# Side-chain swaps in a minibinder for a phage gp6-like connector protein

Target, the phage gp6-like head-tail connector protein from Acuticoccus: MLVTLEEVKAHLRIDHNEDDTDLNGIIAAATAIALGFTGDPTLTDLDPVPADLRYAILVGVAHMFDHAGETGLDPRDAMAPFLAPYRKWSF

Starting binder, 87 residues: SIKIFIKVVIALIQAMIQVYVEGILEGKYSKETTIETLEALKKYAIIAVDALDPEGEYKEEAEKLLDSVYKILKELVNSSELEESNN

In silico complex, binder last:
């Protein structure tokens, strides 16, 4: 995972455990979306994880968590400005 | 919640399709990179689905769907790889 549950809860200012199941799933989903957007299968192997990449994941998580009840949700639009430096060009 | 679950599943499928489109149809990634990215994406997609449905009501069907999309896209990539190998 590019971010921890604790980092996400701190970013969202959550001080309870009632949403932990949803947050863990959303973190994994944001990680998958970042992999797809960047085209970099090694993105999750970075150590340490760059701060701007962690922020991109936090933005995606916040978007999905805050907009869960809305139609037309597309976290890629929210994440794209922060993921753009990580896009892989293989040819 | 079911609303989060469904929206996440949709977003994951869209991301997989975009990897194929950008990698193969637009030529932005090698075939190897495209397949490796799809595999990594599917890994985290399964983790997401498992976490979002702790009661287990829908996760098996969603995992089958994600796996089916992955297999179709991988087959499409492999068909392109075979054509290149024959050139």
């Amino acid at each position: 995972m590019l971010v921890t549950l604790e980092e996400v809860k701190a970013h969202l200012r959550i001080d309870h455990n009632e949403d932990d199941t949803d947050l863990n799933g959303i973190i994994a989903a944001a990680t998958a979306i970042a992999l797809g957007f960047t085209g970099d299968p090694t993105l999750t192997d970075l150590d340490p994880v760059p701060a701007d990449l962690r922020y991109a994941i936090l933005v995606g998580v916040a978007h999905m968590f805050d907009h869960a009840g809305e139609t037309g949700l597309d976290p890629r639009d929210a994440m794209a400005p922060f993921l753009a430096p990580y896009r892989k060009w293989s040819f | 919640s079911i609303k989060i679950f469904i929206k996440v599943v949709i977003a994951l499928i869209q991301a997989m399709i975009q990897v194929y489109v950008e990698g193969i149809l637009e030529g932005k990634y090698s075939k190897e990179t495209t397949i490796e990215t799809l595999e990594a994406l599917k890994k985290y997609a399964i983790i997401a689905v498992d976490a979002l449905d702790p009661e287990g009501e829908y996760k098996e069907e969603a995992e089958k769907l994600l796996d089916s999309v992955y297999k179709i896209l991988k087959e499409l990539v492999n068909s392109s790889e075979l054509e290149e190998s024959n050139n």

The site follows a target helix from T21 to T38, rich in alanine and glycine, into the loop holding G39 and P41. It also takes in target residues between H63 and R76, and the tail from R87 to F91. The binder meets it with helices 1 and 2 and the loop between them.

All structures and outcomes here are computed rather than measured, so real binding may differ. Each candidate is built on and compared with the template, the best design so far.

## 1. K to Y at position 7, Y to W at 29, T to R at 33

Predicted affinity after these swaps is improved. In helix 1, Y7 gives up lysine's hydrogen bond to the target's A68 backbone, but bonds to H63 and the L73 backbone and lies against M64 and A68. Loop residue W29 still meets target G39, and R33 in helix 2 reaches target K88. Tyrosine's ring and hydroxyl plausibly suit this partly polar patch, though no swap is isolated. All three enter the template.

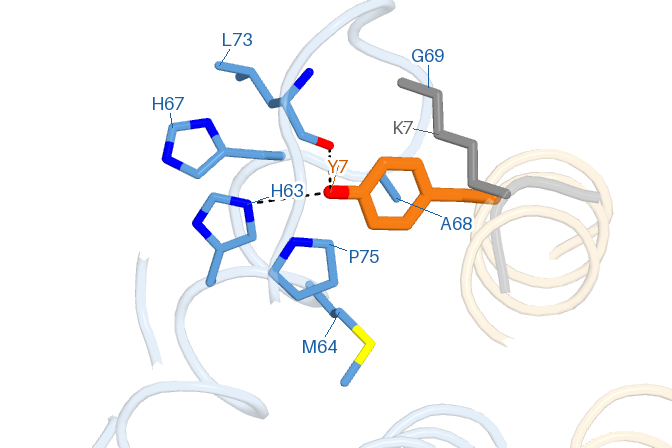
K to Y at position 7 (old side chain gray, new orange), with target H63, M64, A68 and L73 in blue. These views use one predicted model apiece and draw its polar contacts as dashes; the text goes by what most predictions agree on, which may be fewer bonds.

## 2. S to Y at position 1, Y to W at 7, K to Y at 28

Modelled affinity is compromised, and the template stays. W7 rests against the same patch but lacks tyrosine's hydrogen bonds. Position 1 loses its backbone bond to target D22, and position 28 its backbone bond to target S90. Extra aromatic bulk seems a poor trade for these bonds.

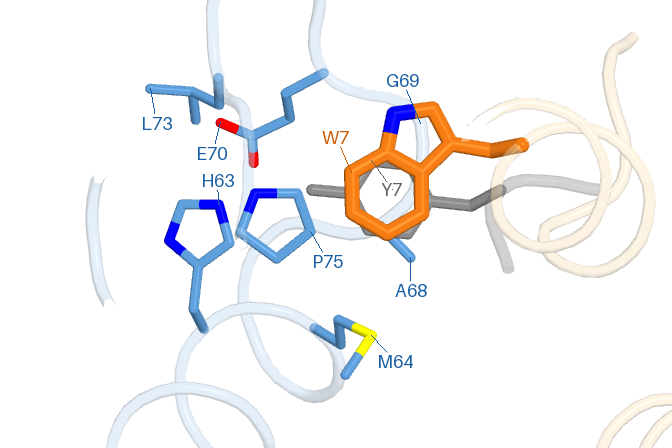
Y to W at position 7, with target H63, M64, A68 and P75.

## 3. V to A at position 19, L to M at 41, Y to V at 44

Put simply, this candidate is expected to stick about as before, and it is set aside. A19 still touches target G36. In helix 2, M41 trades target A32 for L35 and G36, while V44 keeps most of tyrosine's neighbours. This surface appears to accept several nonpolar shapes.

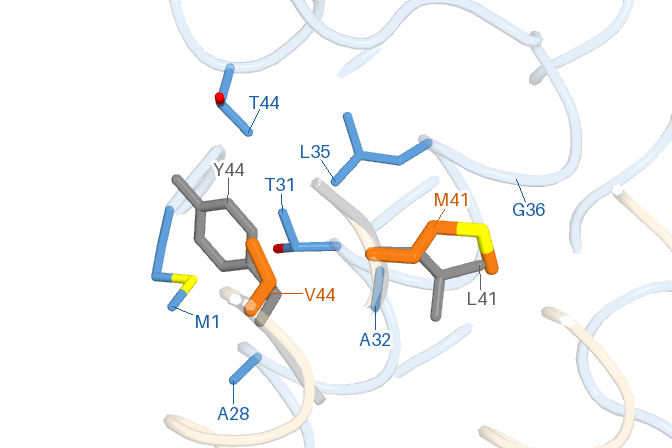
Y to V at position 44 and L to M at 41, with target A32, L35 and G36.

## 4. A to I at position 11, A to W at 40

For predicted binding, the pair is inconsequential and is not kept. I11 settles against target I33 and P75, which alanine only grazes. W40 keeps target P41 but loses L35, so gain and loss may cancel.

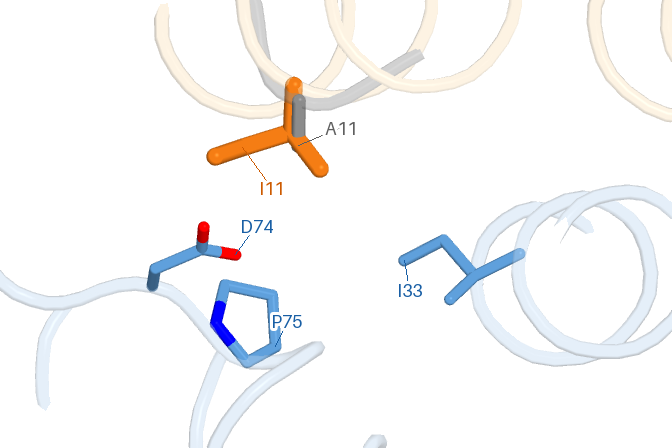
A to I at position 11, with target I33 and P75.

## 5. A to L at position 15, E to N at 22

In this model, the swaps leave binding no better or worse, and neither is retained. In helix 1, L15 adds target A32 and G36 to its I33 contact, while neutral N22 forfeits the salt bridge to target R87. Added packing may offset the lost charge pair.

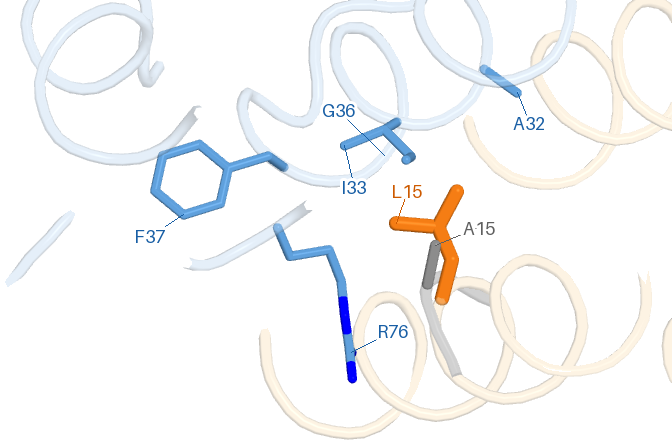
A to L at position 15, with target A32, I33 and G36.

## 6. A to G at position 45, A to H at 51

All told, this candidate is predicted to bind much like the template, which stands. In helix 2, position 45 only skims target A32 either way. H51 keeps target N24 and adds G25, but binder L12 and R33 lose contacts with target A29 and K88, respectively.

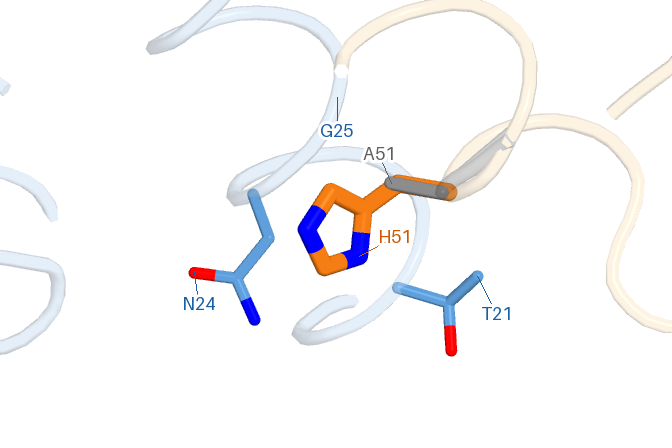
A to H at position 51, with target N24 and G25.

## 7. Q to N at position 18, E to A at 22

Computed affinity is essentially unchanged, and the template remains. The shorter N18 touches target R76 without glutamine's hydrogen bond, and A22 loses the salt bridge to target R87. The contacts do not explain why these losses cost so little.

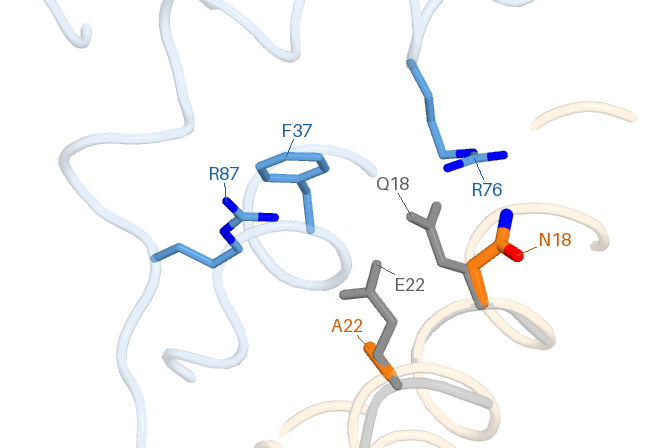
Q to N at position 18 and E to A at 22, with target R76 and R87.

## 8. E to L at position 26, K to M at 28

Modelled affinity is improved. The binder's K28 puts a positive charge near target R87, whereas M28 lies against R87 and W89 and keeps the backbone bond to S90. Replacing repulsion with packing is a likely reason. Position 26 makes no lasting contact before or after, but may contribute indirectly. Both swaps join the template.

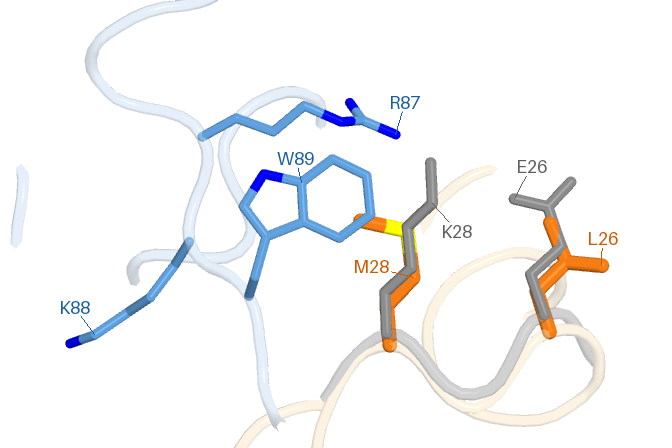
K to M at position 28 and E to L at 26, with target R87 and W89.

## 9. A to V at position 11, L to M at 41

In short, the binder is expected to hold on much as before, so neither swap is kept. V11 adds target I33, and M41 adds target G36. Meanwhile binder Y7 loses target H63 and P75, perhaps balancing the gains.

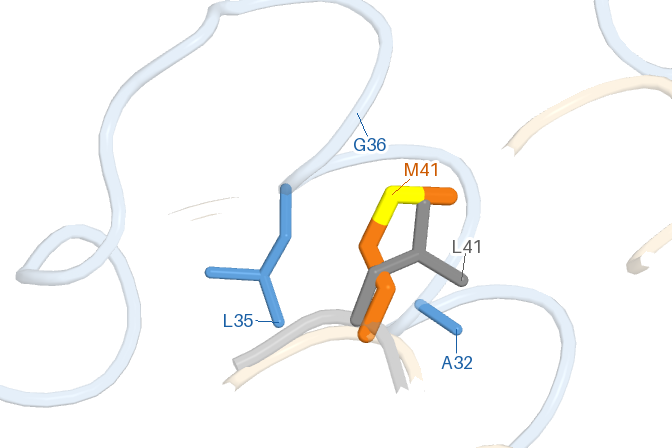
L to M at position 41, with target A32 and G36.

## 10. Q to D at position 18, L to M at 41, A to N at 51

These swaps make little difference to predicted binding and are dropped. D18 turns a hydrogen bond with target R76 into a salt bridge, while M41 and N51 add target G36 and G25, respectively. Against that, binder T37 loses its bond to the target's G39 backbone, and binder P54 leaves target T21.

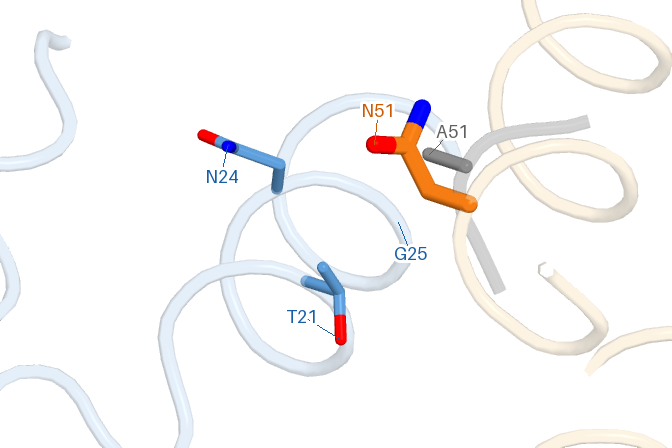
A to N at position 51, with target T21, N24 and G25.

## 11. I to T at position 4, L to M at 41

The model leaves this candidate about level with the template, which is retained. T4's hydroxyl bonds to target D22, but isoleucine's contact with target A68 goes. M41 again reaches target G36, and binder Y7 again loses target H63 and P75.

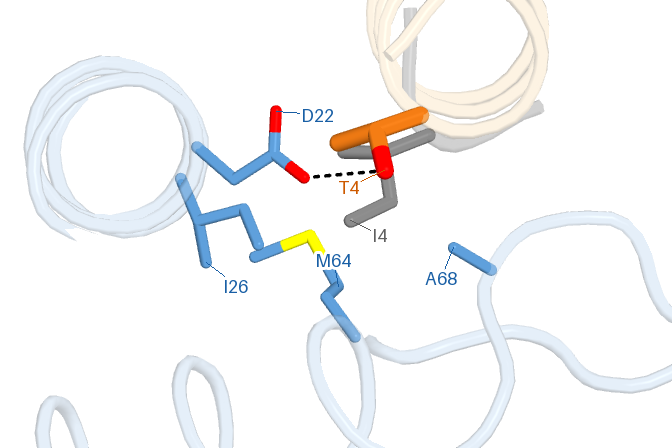
I to T at position 4, with target D22, I26 and A68.

## 12. Q to D at position 18, G to K at 27, A to N at 51

Overall, this candidate is predicted to bind more weakly and is discarded. D18 and N51 repeat their contacts from candidate 10. K27 finds no steady partner, and its neighbour M28 loses target W89. Glycine may allow a loop shape that lysine disfavors.

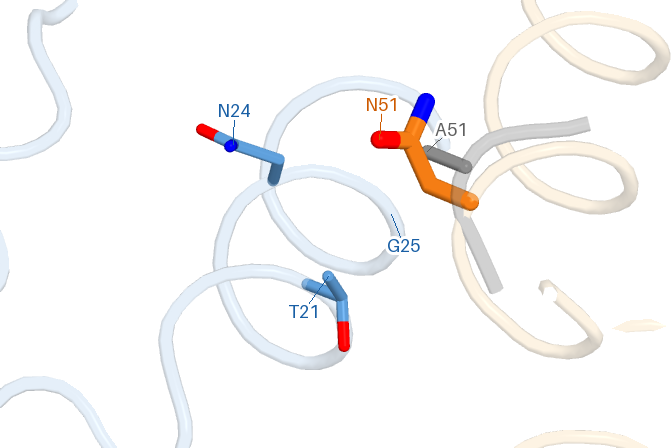
A to N at position 51, beside target T21, N24 and G25.

## 13. Q to K at position 14, Q to D at 18

Predicted affinity after this pair is improved. Binder Q14 only brushes the target, but K14 forms a salt bridge with target D74. One helical turn along, D18 pairs with target R76, which binder E22 now also reaches. Since earlier candidates with D18 show no gain, K14 or the matched pair of charges probably matters. Both enter the template.

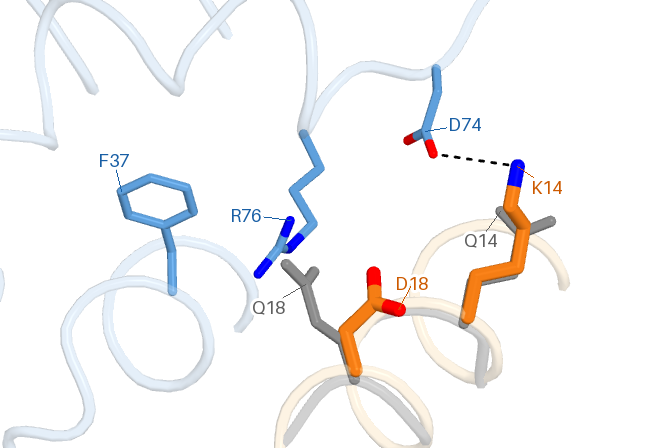
Q to K at position 14 and Q to D at 18, with target D74 and R76.

## 14. D to E at position 18, G to K at 27, R to H at 33

Computed affinity is compromised, and the template holds. The longer E18 touches target R76 without a salt bridge. H33 preserves arginine's bond to the target's G39 backbone, while K27 has no stable contact. The lost charge pair and the lost glycine are both plausible causes.

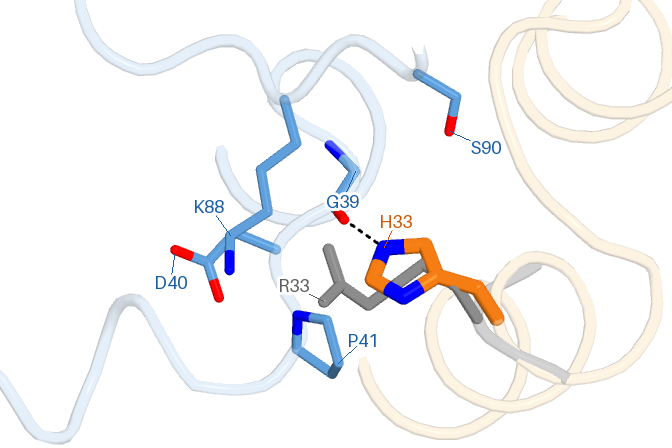
R to H at position 33, with target G39 and P41.

## 15. G to K at position 27, A to N at 51

Put simply, the binder is expected to stick less tightly, and neither swap is kept. K27 only grazes target W89. N51 adds target G25, while binder P54 again leaves target T21. Every candidate with K27 fares worse, which points to that swap, although it is never tested alone.

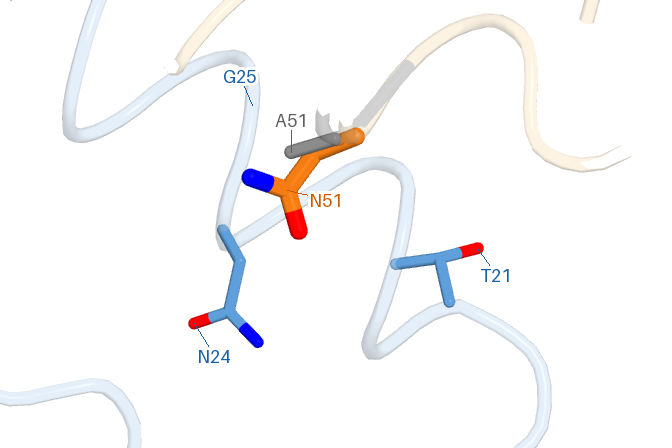
A to N at position 51, near target T21, N24 and G25.

## 16. I to T at position 4, V to A at 19, E to A at 36

For modelled binding, the set is inconsequential and is not carried forward. T4 again exchanges target A68 for a hydrogen bond to D22. A19 and A36 still touch target G36 and P41, respectively, suggesting that small side chains suffice there.

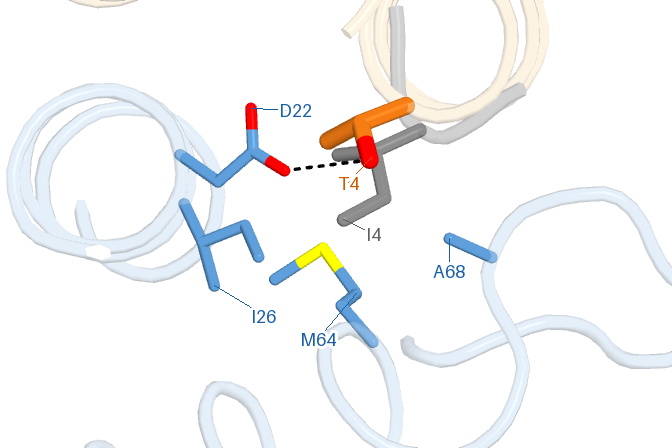
I to T at position 4, beside target D22, I26 and A68.

## 17. I to T at position 4, V to A at 19, V to T at 77

In this model, the swaps leave the binder worse at binding, and they are dropped. A19 keeps target G36, but T4 loses target D22 and I26, touching only A68. Binder S1 also loses its bond to target D22. Position 77 in helix 3 has no steady target contact, so a polar threonine there may act through the binder's own fold.

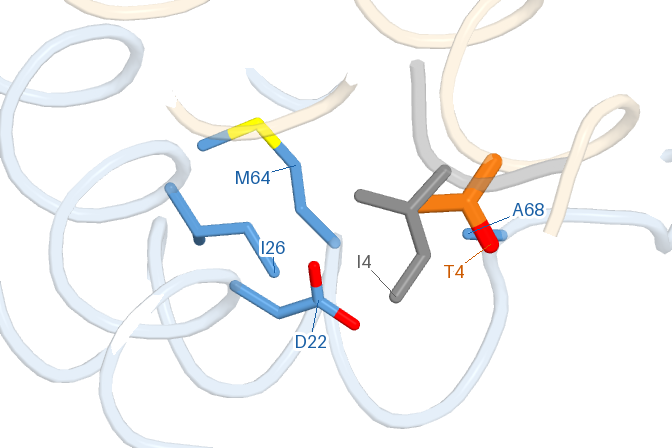
I to T at position 4, near target D22, I26 and A68.

## The final design and what the target wants

Candidate 13 is the best design, with predicted binding far better than the start's. It carries Y7, K14, D18, L26, M28, W29 and R33.

Final sequence: SIKIFIYVVIALIKAMIDVYVEGILLGMWSKERTIETLEALKKYAIIAVDALDPEGEYKEEAEKLLDSVYKILKELVNSSELEESNN

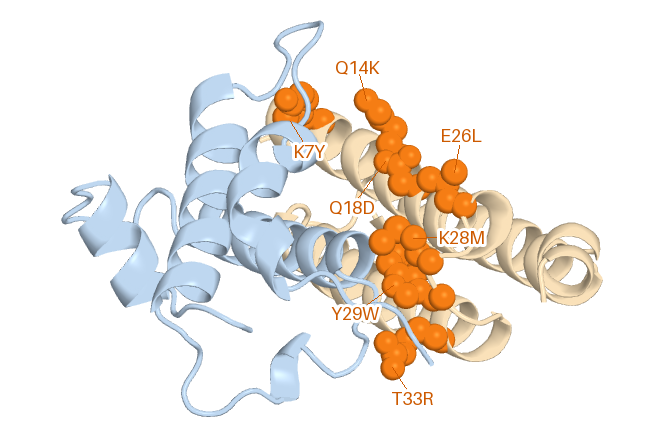
The final complex, with the target pale blue, the binder pale orange and changed side chains as orange spheres.

On helix 1, the predictions favor tyrosine at position 7, packing and hydrogen bonding around target H63, M64 and L73. They also favor a positive charge at 14 and aspartate at 18, opposite target D74 and R76. In the loop, they favor glycine at 27 and an uncharged, flexible methionine at 28 beside target R87 and W89. Binder W29 and R33 lie near target G39, though their separate contributions are unknown.

Binder positions 40, 41, 44, 47 and 48 cover the target's alanine-rich helix with largely nonpolar side chains, and the alternatives tried there bring no predicted gain. The predictions argue most consistently against lysine at 27. With less certainty, since each appears in just one combination, they also disfavor tryptophan at 7, tyrosine at 1 or 28, glutamate at 18 and threonine at 77.